The target was a DUF4351 domain-containing protein from the Telluria group.

Target sequence: MEKGLEKGLQQGRKEGAAALLERQLSRRFGPLLPTVRTRLAEASAEQVAAWSDALPESQSLQQVFG

Starting antibody Fv, with heavy chain (HC) and light chain (LC) each numbered sequentially: VH: QVQLQESGPGLVKPSETLSLTCTVSGGSVSDDFYLWGWIRQPPGKGLEWIGSIEAGGYTYYNPSLKSRVTISVDTSKNQFSLKMNSMTAADTAVYYCARLNAYQAYGSSSPSEEELPYWGQGTLVTVSS VL: QSALTQPPSVSGAPGQRVAISCTGSSANIGGGYGVHWYQQLPRTAPKLLIYGSRNRPSGVPDRFSGSQSGTSASLVITGLQPEDEADYFCQSFDYKKMQAVFGTGTKVTVL

Here is the predicted structure of the unmutated complex.
Amino acid sequence: MEKGLEKGLQQGRKEGAAALLERQLSRRFGPLLPTVRTRLAEASAEQVAAWSDALPESQSLQQVFG
Amino acid sequence: QVQLQESGPGLVKPSETLSLTCTVSGGSVSDDFYLWGWIRQPPGKGLEWIGSIEAGGYTYYNPSLKSRVTISVDTSKNQFSLKMNSMTAADTAVYYCARLNAYQAYGSSSPSEEELPYWGQGTLVTVSS
Amino acid sequence: QSALTQPPSVSGAPGQRVAISCTGSSANIGGGYGVHWYQQLPRTAPKLLIYGSRNRPSGVPDRFSGSQSGTSASLVITGLQPEDEADYFCQSFDYKKMQAVFGTGTKVTVL
């Protein structure tokens, strides 16, 4: 029971971080293509964090996902 | 750098199907940051976008041409292709393939190679009996 | 409808300044993509002059410059030279339709 709730909270945090990153990327680089949105939605929490950390130094979408 | 090369017949008979292939080198058609497009230019006239395909297989077509156009990708050959049915004399044009960037750059006035569009040299297709 | 509006032609003497307008709508230029400008010499593929409304790729002379305001863009050529005689096209993108949109083209004549 407690493990199911904890998994739900972790998934919710990842989904929230991915949604925020999507808005940040779209604002900076333009609307994302469907395949890129899917890549973002399927990424791990670690992947989303890495891309979020790369964003301030990136001048292109490709550099973020680098 | 990325290079694109059109190939296909230069002459097509009226009512037949045009089939063109674009071979990509120095890059990959599987790169999901780009739209891989076809553009044509009738002699002495402007540029007309025909359609594009993205890495996931989604296609986007000019509504005026959509009923007779199919764009596809072959990742094993690093190619994408155009088929256009029911050709007429009005379809005589130079046909270009292109890598179009769907995104804009941030913060820099010097665009990097990944932000630039690239065009093939073009191939003239004449529709004549 | 699906094209950005440009004047059909502009002309100038060597050394003069010419400007080419490119008029779109909120669906394309006003949607945030920016505007590319191409130079097309006779019987050649278009060559990129300006990327993202104002950026010059390496190798493009600084006498070419671009700008955007609202739903319109402009290409300016200063110090006009005979080799600048060509057709010039603007291009934007409609994000809703995922559609590239080209300008009607402008012929630049050097007098």
């Amino acid at each position: 029971m407690e493990k199911g709730l904890e998994k739900g909270l972790q998934q919710g945090r990842k989904e929230g971080a991915a949604a925020l990153l999507e808005r940040q990327l779209s604002r900076r680089f333009g609307p994302l293509l469907p395949t890129v949105r899917t890549r973002l939605a399927e990424a791990s929490a670690e992947q989303v964090a890495a891309w979020s950390d790369a964003l301030p130094e990136s001048q292109s979408l490709q550099q973020v996902f680098g | 750098q990325v290079q694109l090369q059109e190939s296909g017949p230069g002459l097509v008979k009226p009512s037949e199907t045009l089939s063109l292939t674009c071979t990509v080198s120095g890059g990959s058609v599987s790169d999901d940051f780009y739209l891989w497009g076809w553009i044509r230019q009738p002699p002495g006239k402007g540029l007309e976008w025909i359609g594009s395909i993205e890495a996931g297989g989604y296609t986007y077509y000019n509504p005026s041409l959509k009923s007779r156009v199919t764009i596809s990708v072959d990742t094993s050959k690093n190619q994408f292709s155009l088929k256009m049915n029911s050709m007429t004399a009005a379809d005589t044009a130079v046909y270009y393939c292109a890598r179009l960037n769907a995104y804009q750059a941030y913060g820099s006035s010097s665009p990097s190679e990944e932000e630039l569009p690239y065009w093939g040299q073009g191939t003239l297709v004449t529709v004549s009996s | 409808q699906s094209a950005l509006t440009q004047p059909p032609s502009v002309s100038g003497a060597p050394g003069q300044r010419v400007a080419i307008s490119c008029t779109g709508s909120s669906a394309n230029i006003g949607g945030g993509y920016g505007v590319h400008w191409y130079q097309q010499l006779p019987r050649t593929a278009p060559k990129l002059l300006i990327y993202g409304s104002r950026n010059r790729p390496s190798g493009v002379p600084d006498r070419f410059s671009g700008s955007q305001s609202g739903t319109s863009a402009s290409l300016v050529i200063t110090g006009l030279q005979p080799e600048d005689e060509a057709d010039y096209f603007c291009q934007s993108f409609d994000y809703k339709k995922m559609q590239a949109v080209f300008g009607t083209g402008t012929k630049v004549t050097v007098l």

All structures and binding effects described here were computed, not measured.

Design 1 carried HC Leu35→Lys/Tyr58→Asn/Tyr106→Arg. The original residues lay against target Leu33, Pro34 and Arg28, respectively. For this combination, the model expected binding to fall steeply. No reliable pose emerged. Placing a charged lysine against hydrophobic target Leu33 was a plausible cause, although the mutations could not be separated.

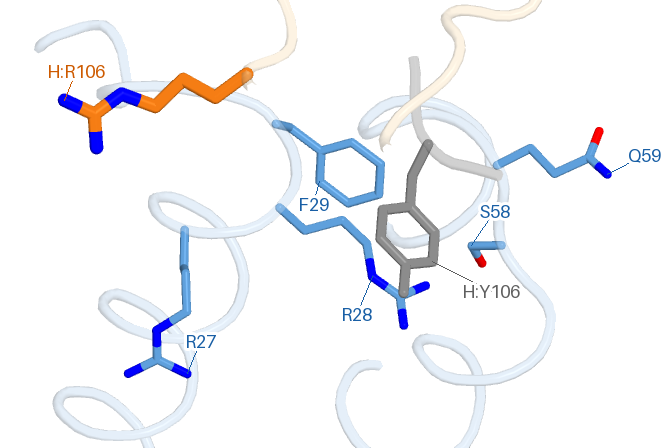
HC Tyr106→Arg overlaid on the earlier pose near target Arg27, Arg28 and Phe29, with the old side chain gray, the new one orange and target residues blue. Only one of the repeated predictions is pictured each time, with dashes for its possible hydrogen bonds; the text counts only contacts that most of the models share.

Design 2 carried HC Asp31→Ala/Tyr103→Pro/Glu115→His. HC Asp31 had no steady contact, and HC Glu115 touched target Ser60. HC Tyr103, in CDR-H3, packed against target Phe29, Leu32, Leu33 and Leu61 and hydrogen-bonded to the Leu33 backbone. The predicted interaction lost strength against the parent sequence. The pose became uncertain, perhaps because proline could neither cover that hydrophobic patch nor donate a hydrogen bond.

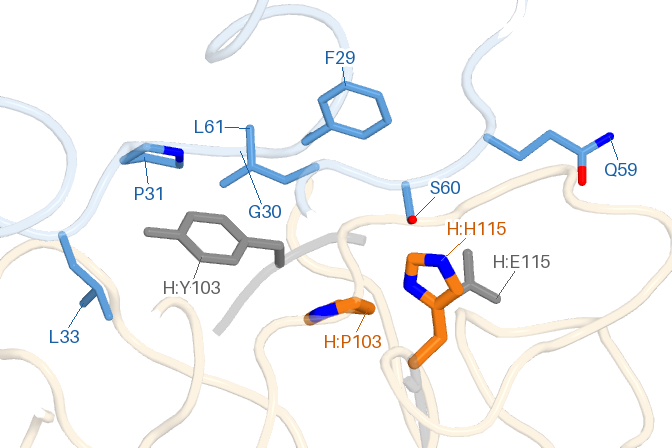
HC Tyr103→Pro/Glu115→His overlaid on the earlier pose near target Phe29, Leu33, Ser60 and Leu61.

Design 3 tested HC Tyr106→Arg alone, at the CDR-H3 position resting on target Arg28. The mutation left predicted binding essentially level and was not retained. Arginine kept the packing and formed a backbone-to-backbone hydrogen bond with target Arg28. This tolerance pointed to the other mutations as the likelier problem in design 1.

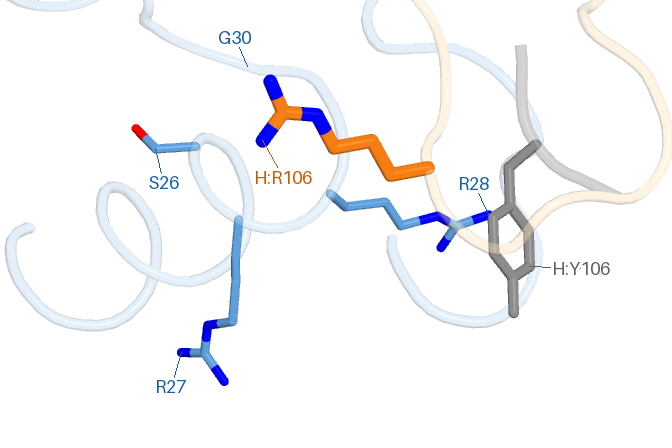
HC Tyr106→Arg near target Arg27, Arg28 and Gly30, with the old binder overlaid on the new pose.

Design 4 combined HC Asp31→Ala with LC Gly31→Val/Tyr95→Asp. Of the old residues, only LC Tyr95, in CDR-L3, had a steady contact, with target Pro31. The variant was predicted to bind better and became the parent sequence. In a shifted pose, LC Val31 covered target Pro31 and LC Asp95 met Pro34, which HC Glu54 and Tyr58 had left. Valine may have offered the proline ring a useful nonpolar surface, but no mutation could be credited individually.

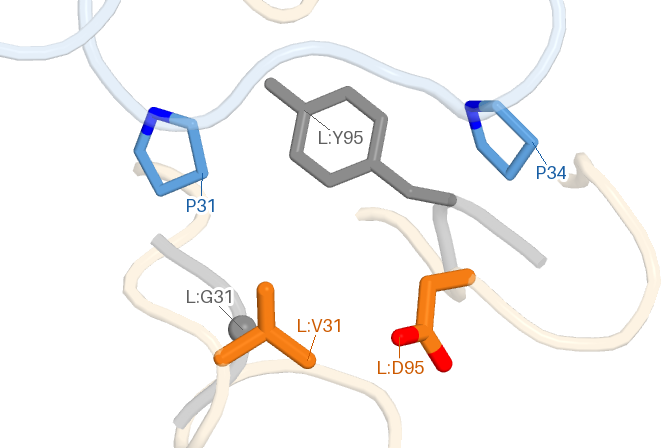
LC Tyr95→Asp/Gly31→Val beside target Pro31 and Pro34, with the old binder overlaid on the new pose.

Design 5 introduced HC Asp32→Glu in CDR-H1, where aspartate formed a salt bridge with Arg39 on a target helix. The model expected binding to rise, and this became the parent sequence. Glutamate kept the bridge and added a backbone hydrogen bond to target Gln62. Elsewhere, LC Tyr33 gained a hydrogen bond to target Arg37, while HC Glu114 lost one to Ser60. The extra methylene probably let the acid reach its partner from a better backbone position.

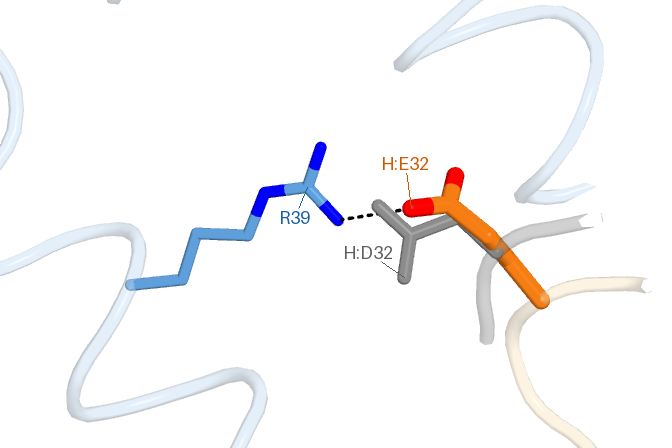
HC Asp32→Glu beside target Arg39.

Design 6 made HC Tyr103→Trp. The tyrosine sat against target Leu32, Leu33 and Leu61, with its hydrogen bond to the Leu33 backbone. The modelled interaction was far weaker than that of the parent sequence. No dependable pose was found, suggesting that the larger indole did not fit the site or could not reproduce that bond.

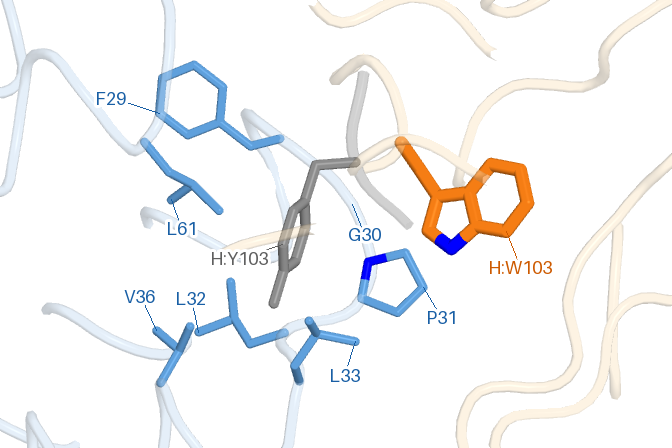
HC Tyr103→Trp among target Phe29, Leu32, Leu33 and Leu61.

Design 7 carried HC Leu35→Phe/Gln104→Tyr/Ala105→Phe. HC Leu35 touched target Leu33, HC Gln104 paired backbones with target Phe29, and HC Ala105 rested on that phenylalanine. Together, the mutations pushed predicted binding sharply downward. Those contacts survived, and HC Phe105 also reached target Arg28 and Gln59, although LC Tyr33 lost its bond to Arg37. The contacts did not explain so large a drop; crowding by the added rings was one possibility.

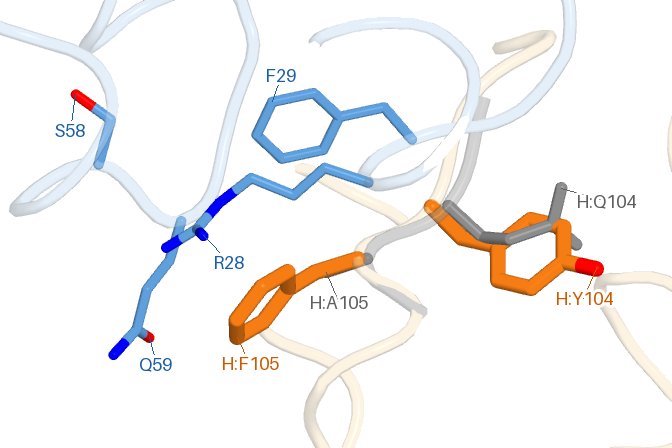
HC Ala105→Phe/Gln104→Tyr near target Arg28, Phe29 and Gln59.

Design 8 made HC Tyr34→Ala, at a CDR-H1 residue that only grazed target Gln62. The variant was predicted to bind much worse and was dropped. It had no settled pose. So slight a contact could hardly account for this, and the ring may instead have supported the antibody's own loops.

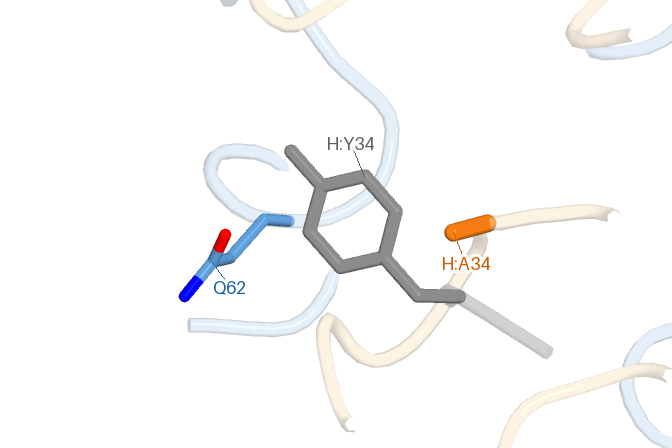
HC Tyr34→Ala near target Gln62.

Design 9 made HC Leu116→Gln, at a CDR-H3 position with no steady target contact. The model expected binding to fall substantially. Glutamine made no steady contact either, but the pose moved. LC Met98 picked up target Leu33 while HC Ala102 lost it, and the hydrogen bonds from HC Tyr106 and LC Tyr33 to the backbones of target Arg28 and Leu32 disappeared. The leucine had probably helped hold CDR-H3 in shape through hydrophobic packing.

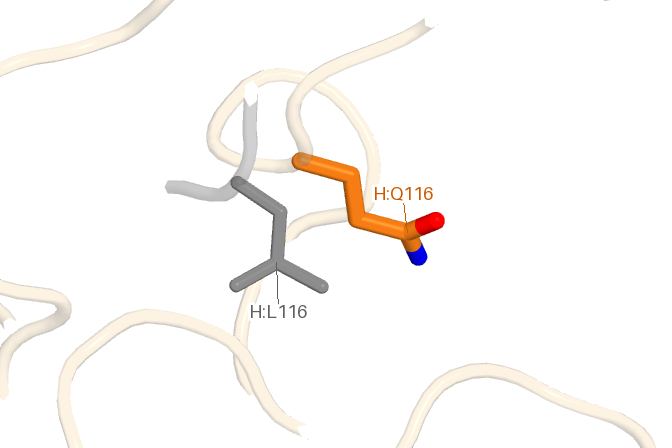
HC Leu116→Gln, with no target residue close enough to be drawn.

Design 10 made HC Phe33→Ile. This CDR-H1 ring lay against the target's helical residues Val36, Leu61, Gln62 and Phe65. The predicted interaction lost much of its strength against the parent sequence. The model could not place the variant with confidence. Isoleucine was still hydrophobic, but its shorter, branched shape probably could not fill the space of a flat ring.

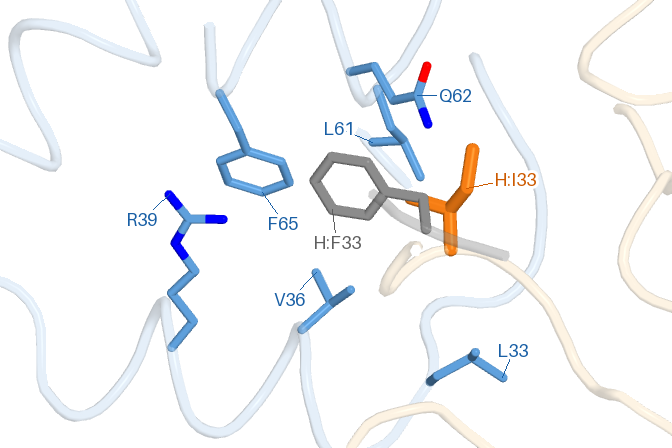
HC Phe33→Ile among target Val36, Leu61, Gln62 and Phe65.

Design 11 combined HC Ala31→Ser/Tyr106→Arg with LC Asp95→Tyr. HC Ala31 had no steady contact, and HC Tyr106 packed along target Arg28, Phe29 and Gly30. In this parent sequence, LC Asp95 formed a salt bridge with target Arg37. The set drove predicted binding far downward. The pose shifted, LC Tyr95 returned to target Pro31, HC Arg106 kept only Arg28, and LC Tyr33 lost its bond to the target Leu32 backbone. Since HC Arg106 had been tolerated earlier, the lost salt bridge was the leading suspect, though it was not tested alone.

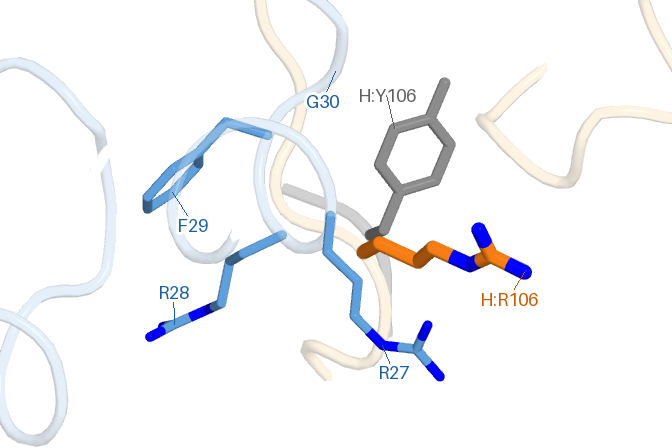
HC Tyr106→Arg near target Arg28, Phe29 and Gly30.

Design 12 combined HC Phe33→Tyr/Ala102→Ile with LC Val31→Ile. The old residues touched the target patch around Val36 and Phe65, target Leu33 and target Pro31, respectively. The variant was set aside, with much poorer predicted binding. No convincing pose remained. Each mutation added bulk at an existing contact, and tyrosine brought a hydroxyl to a largely nonpolar site, so any of them could have spoiled the fit.

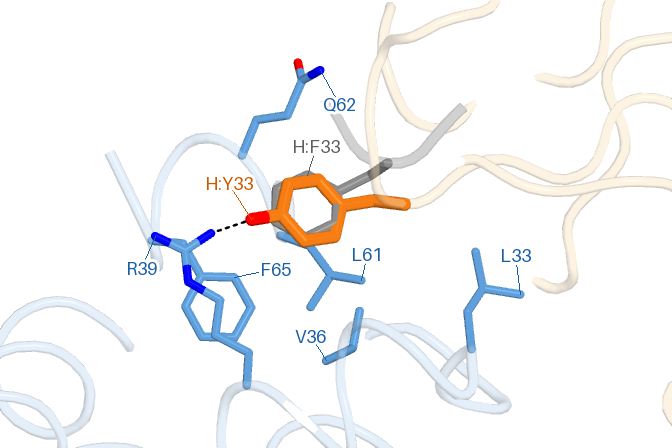
HC Phe33→Tyr among target Val36, Leu61, Gln62 and Phe65.

Design 13 combined HC Ala105→Leu/Tyr106→Arg with LC Ala100→Val. HC Ala105 touched target Phe29, HC Tyr106 spanned target Arg28 to Gly30, and LC Ala100 had no steady contact. The model expected binding to improve, making this the parent sequence. HC Leu105 extended across target Arg28, Phe29 and Gln59, HC Arg106 kept the backbone bond to Arg28, and LC Val100 stayed off the target. Broader packing by leucine may have helped, but phenylalanine had reached the same residues in design 7, so fit or the accompanying mutations presumably mattered. LC Tyr33 again lost its bond to target Arg37, which therefore seemed dispensable.

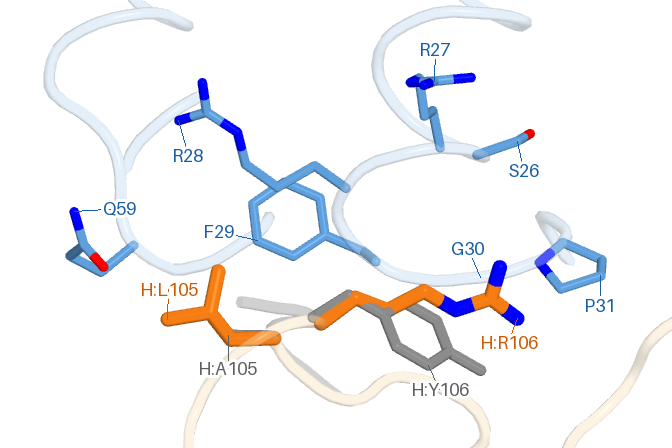
HC Tyr106→Arg/Ala105→Leu near target Arg28, Phe29 and Gln59.

Design 14 made LC Tyr33→Val in CDR-L1. The tyrosine packed against target Pro31 and Leu33 and hydrogen-bonded to the Leu32 backbone. The computed interaction was much weaker than that of the parent sequence. Valine made no steady contact, and in the altered pose LC Val31 also lost target Pro31, while HC Glu32 lost its bond to Gln62. Tyrosine's reach and hydroxyl had apparently anchored the LC to this target loop.

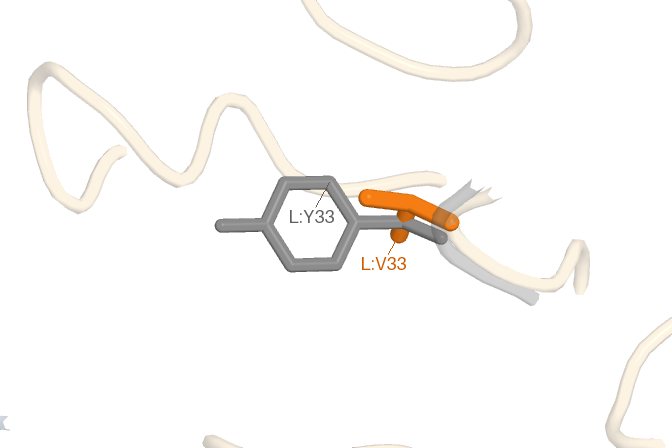
LC Tyr33→Val, with the old binder overlaid on the new pose and no target residue close enough to be drawn.

Design 15 tested HC Gln104→Tyr alone, at the position that paired backbones with target Phe29. Predicted binding hardly moved, and the parent sequence stayed unchanged. The hydrogen bond persisted, as suited a contact that needed no side chain. This made the mutation a less likely cause of the drop in design 7.

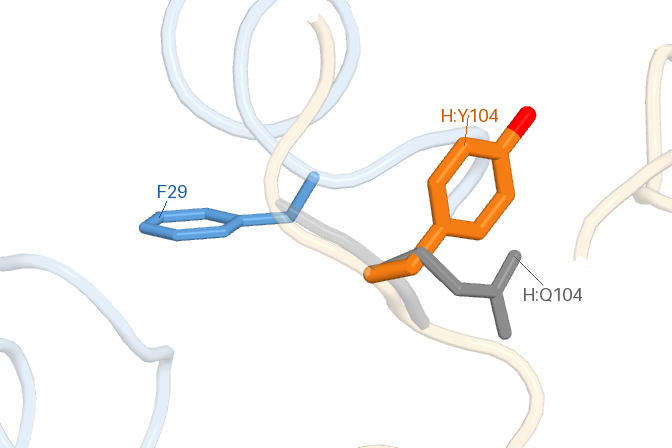
HC Gln104→Tyr beside target Phe29.

Design 16 combined HC Phe33→Val/Tyr58→Arg with LC Phe93→Met. HC Phe33 occupied the patch around target Val36 and Phe65, HC Tyr58 brushed target Thr35, and LC Phe93 lay against target Leu33. The variant was predicted to bind far worse and was discarded. Its pose was unresolved. Given the result with isoleucine, the still smaller valine at HC position 33 could have been enough to cause this.

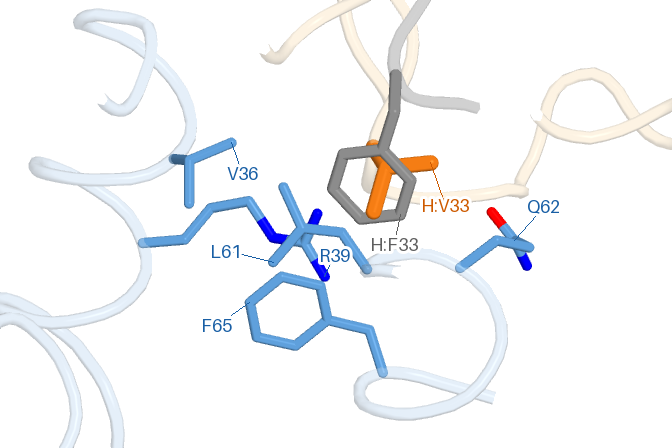
HC Phe33→Val among target Val36, Leu61, Gln62 and Phe65.

Design 17 carried HC Tyr34→Arg/Tyr58→Ile/Tyr60→Arg. HC Tyr34 lightly touched target Gln62, while in CDR-H2, Tyr58 skimmed target Thr35 and Tyr60 packed against it. The model expected binding to fall heavily. No trustworthy pose emerged. Removing HC Tyr34 had already been costly, and the new arginines may also have been repelled by target Arg37 and Arg39.

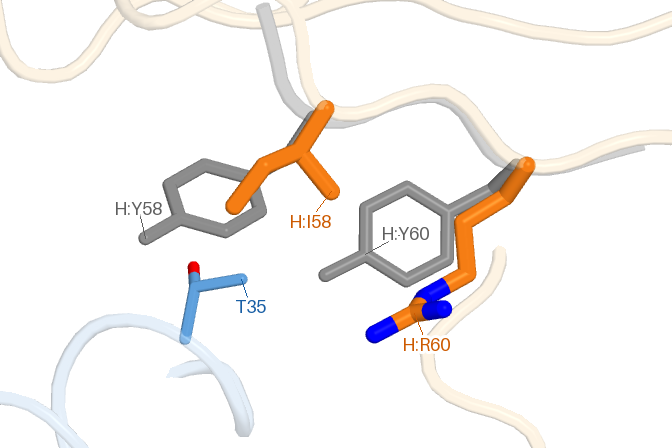
HC Tyr58→Ile/Tyr60→Arg overlaid on the earlier pose near target Thr35.

Design 13 was the best overall, with a confidently modelled interface and far better predicted binding than the starting antibody. It carried HC Asp31→Ala/Asp32→Glu/Ala105→Leu/Tyr106→Arg and LC Gly31→Val/Tyr95→Asp/Ala100→Val.

Final sequence: VH: QVQLQESGPGLVKPSETLSLTCTVSGGSVSAEFYLWGWIRQPPGKGLEWIGSIEAGGYTYYNPSLKSRVTISVDTSKNQFSLKMNSMTAADTAVYYCARLNAYQLRGSSSPSEEELPYWGQGTLVTVSS VL: QSALTQPPSVSGAPGQRVAISCTGSSANIGVGYGVHWYQQLPRTAPKLLIYGSRNRPSGVPDRFSGSQSGTSASLVITGLQPEDEADYFCQSFDDKKMQVVFGTGTKVTVL

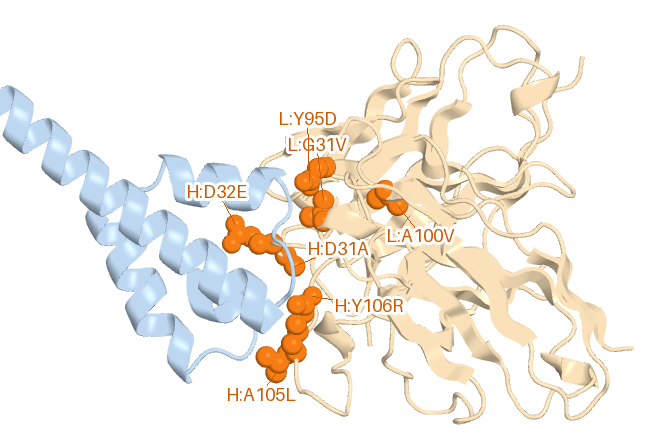
The whole final complex, with the target pale blue, the binder pale orange and side chains that differ from the start shown as orange spheres.

The predictions favored a binder that enclosed the target's Pro31–Leu33 loop in nonpolar side chains. HC Tyr103 and LC Tyr33 both packed there and hydrogen-bonded to its backbone, supported by HC Leu35 and Ala102 and LC Val31 and Phe93. The target patch of Val36, Leu61 and Phe65 was best served by phenylalanine at HC position 33. Acids suited the target's arginines, with HC Glu32 facing Arg39 and LC Asp95 facing Arg37, while HC Glu54 and Tyr60 met target Thr35. Along target Arg28 and Phe29, HC positions 104 and 106 bonded through their backbones and tolerated the side-chain changes tested alone, and the best design placed leucine between them.

The predictions disfavored shrinking HC Phe33 or LC Tyr33, enlarging HC Tyr103, and replacing HC Tyr34 or Leu116, which seemed to matter despite little or no target contact. Combinations that put a charge or an aromatic ring at HC position 35, or removed the acid at LC position 95, also fared poorly in the model.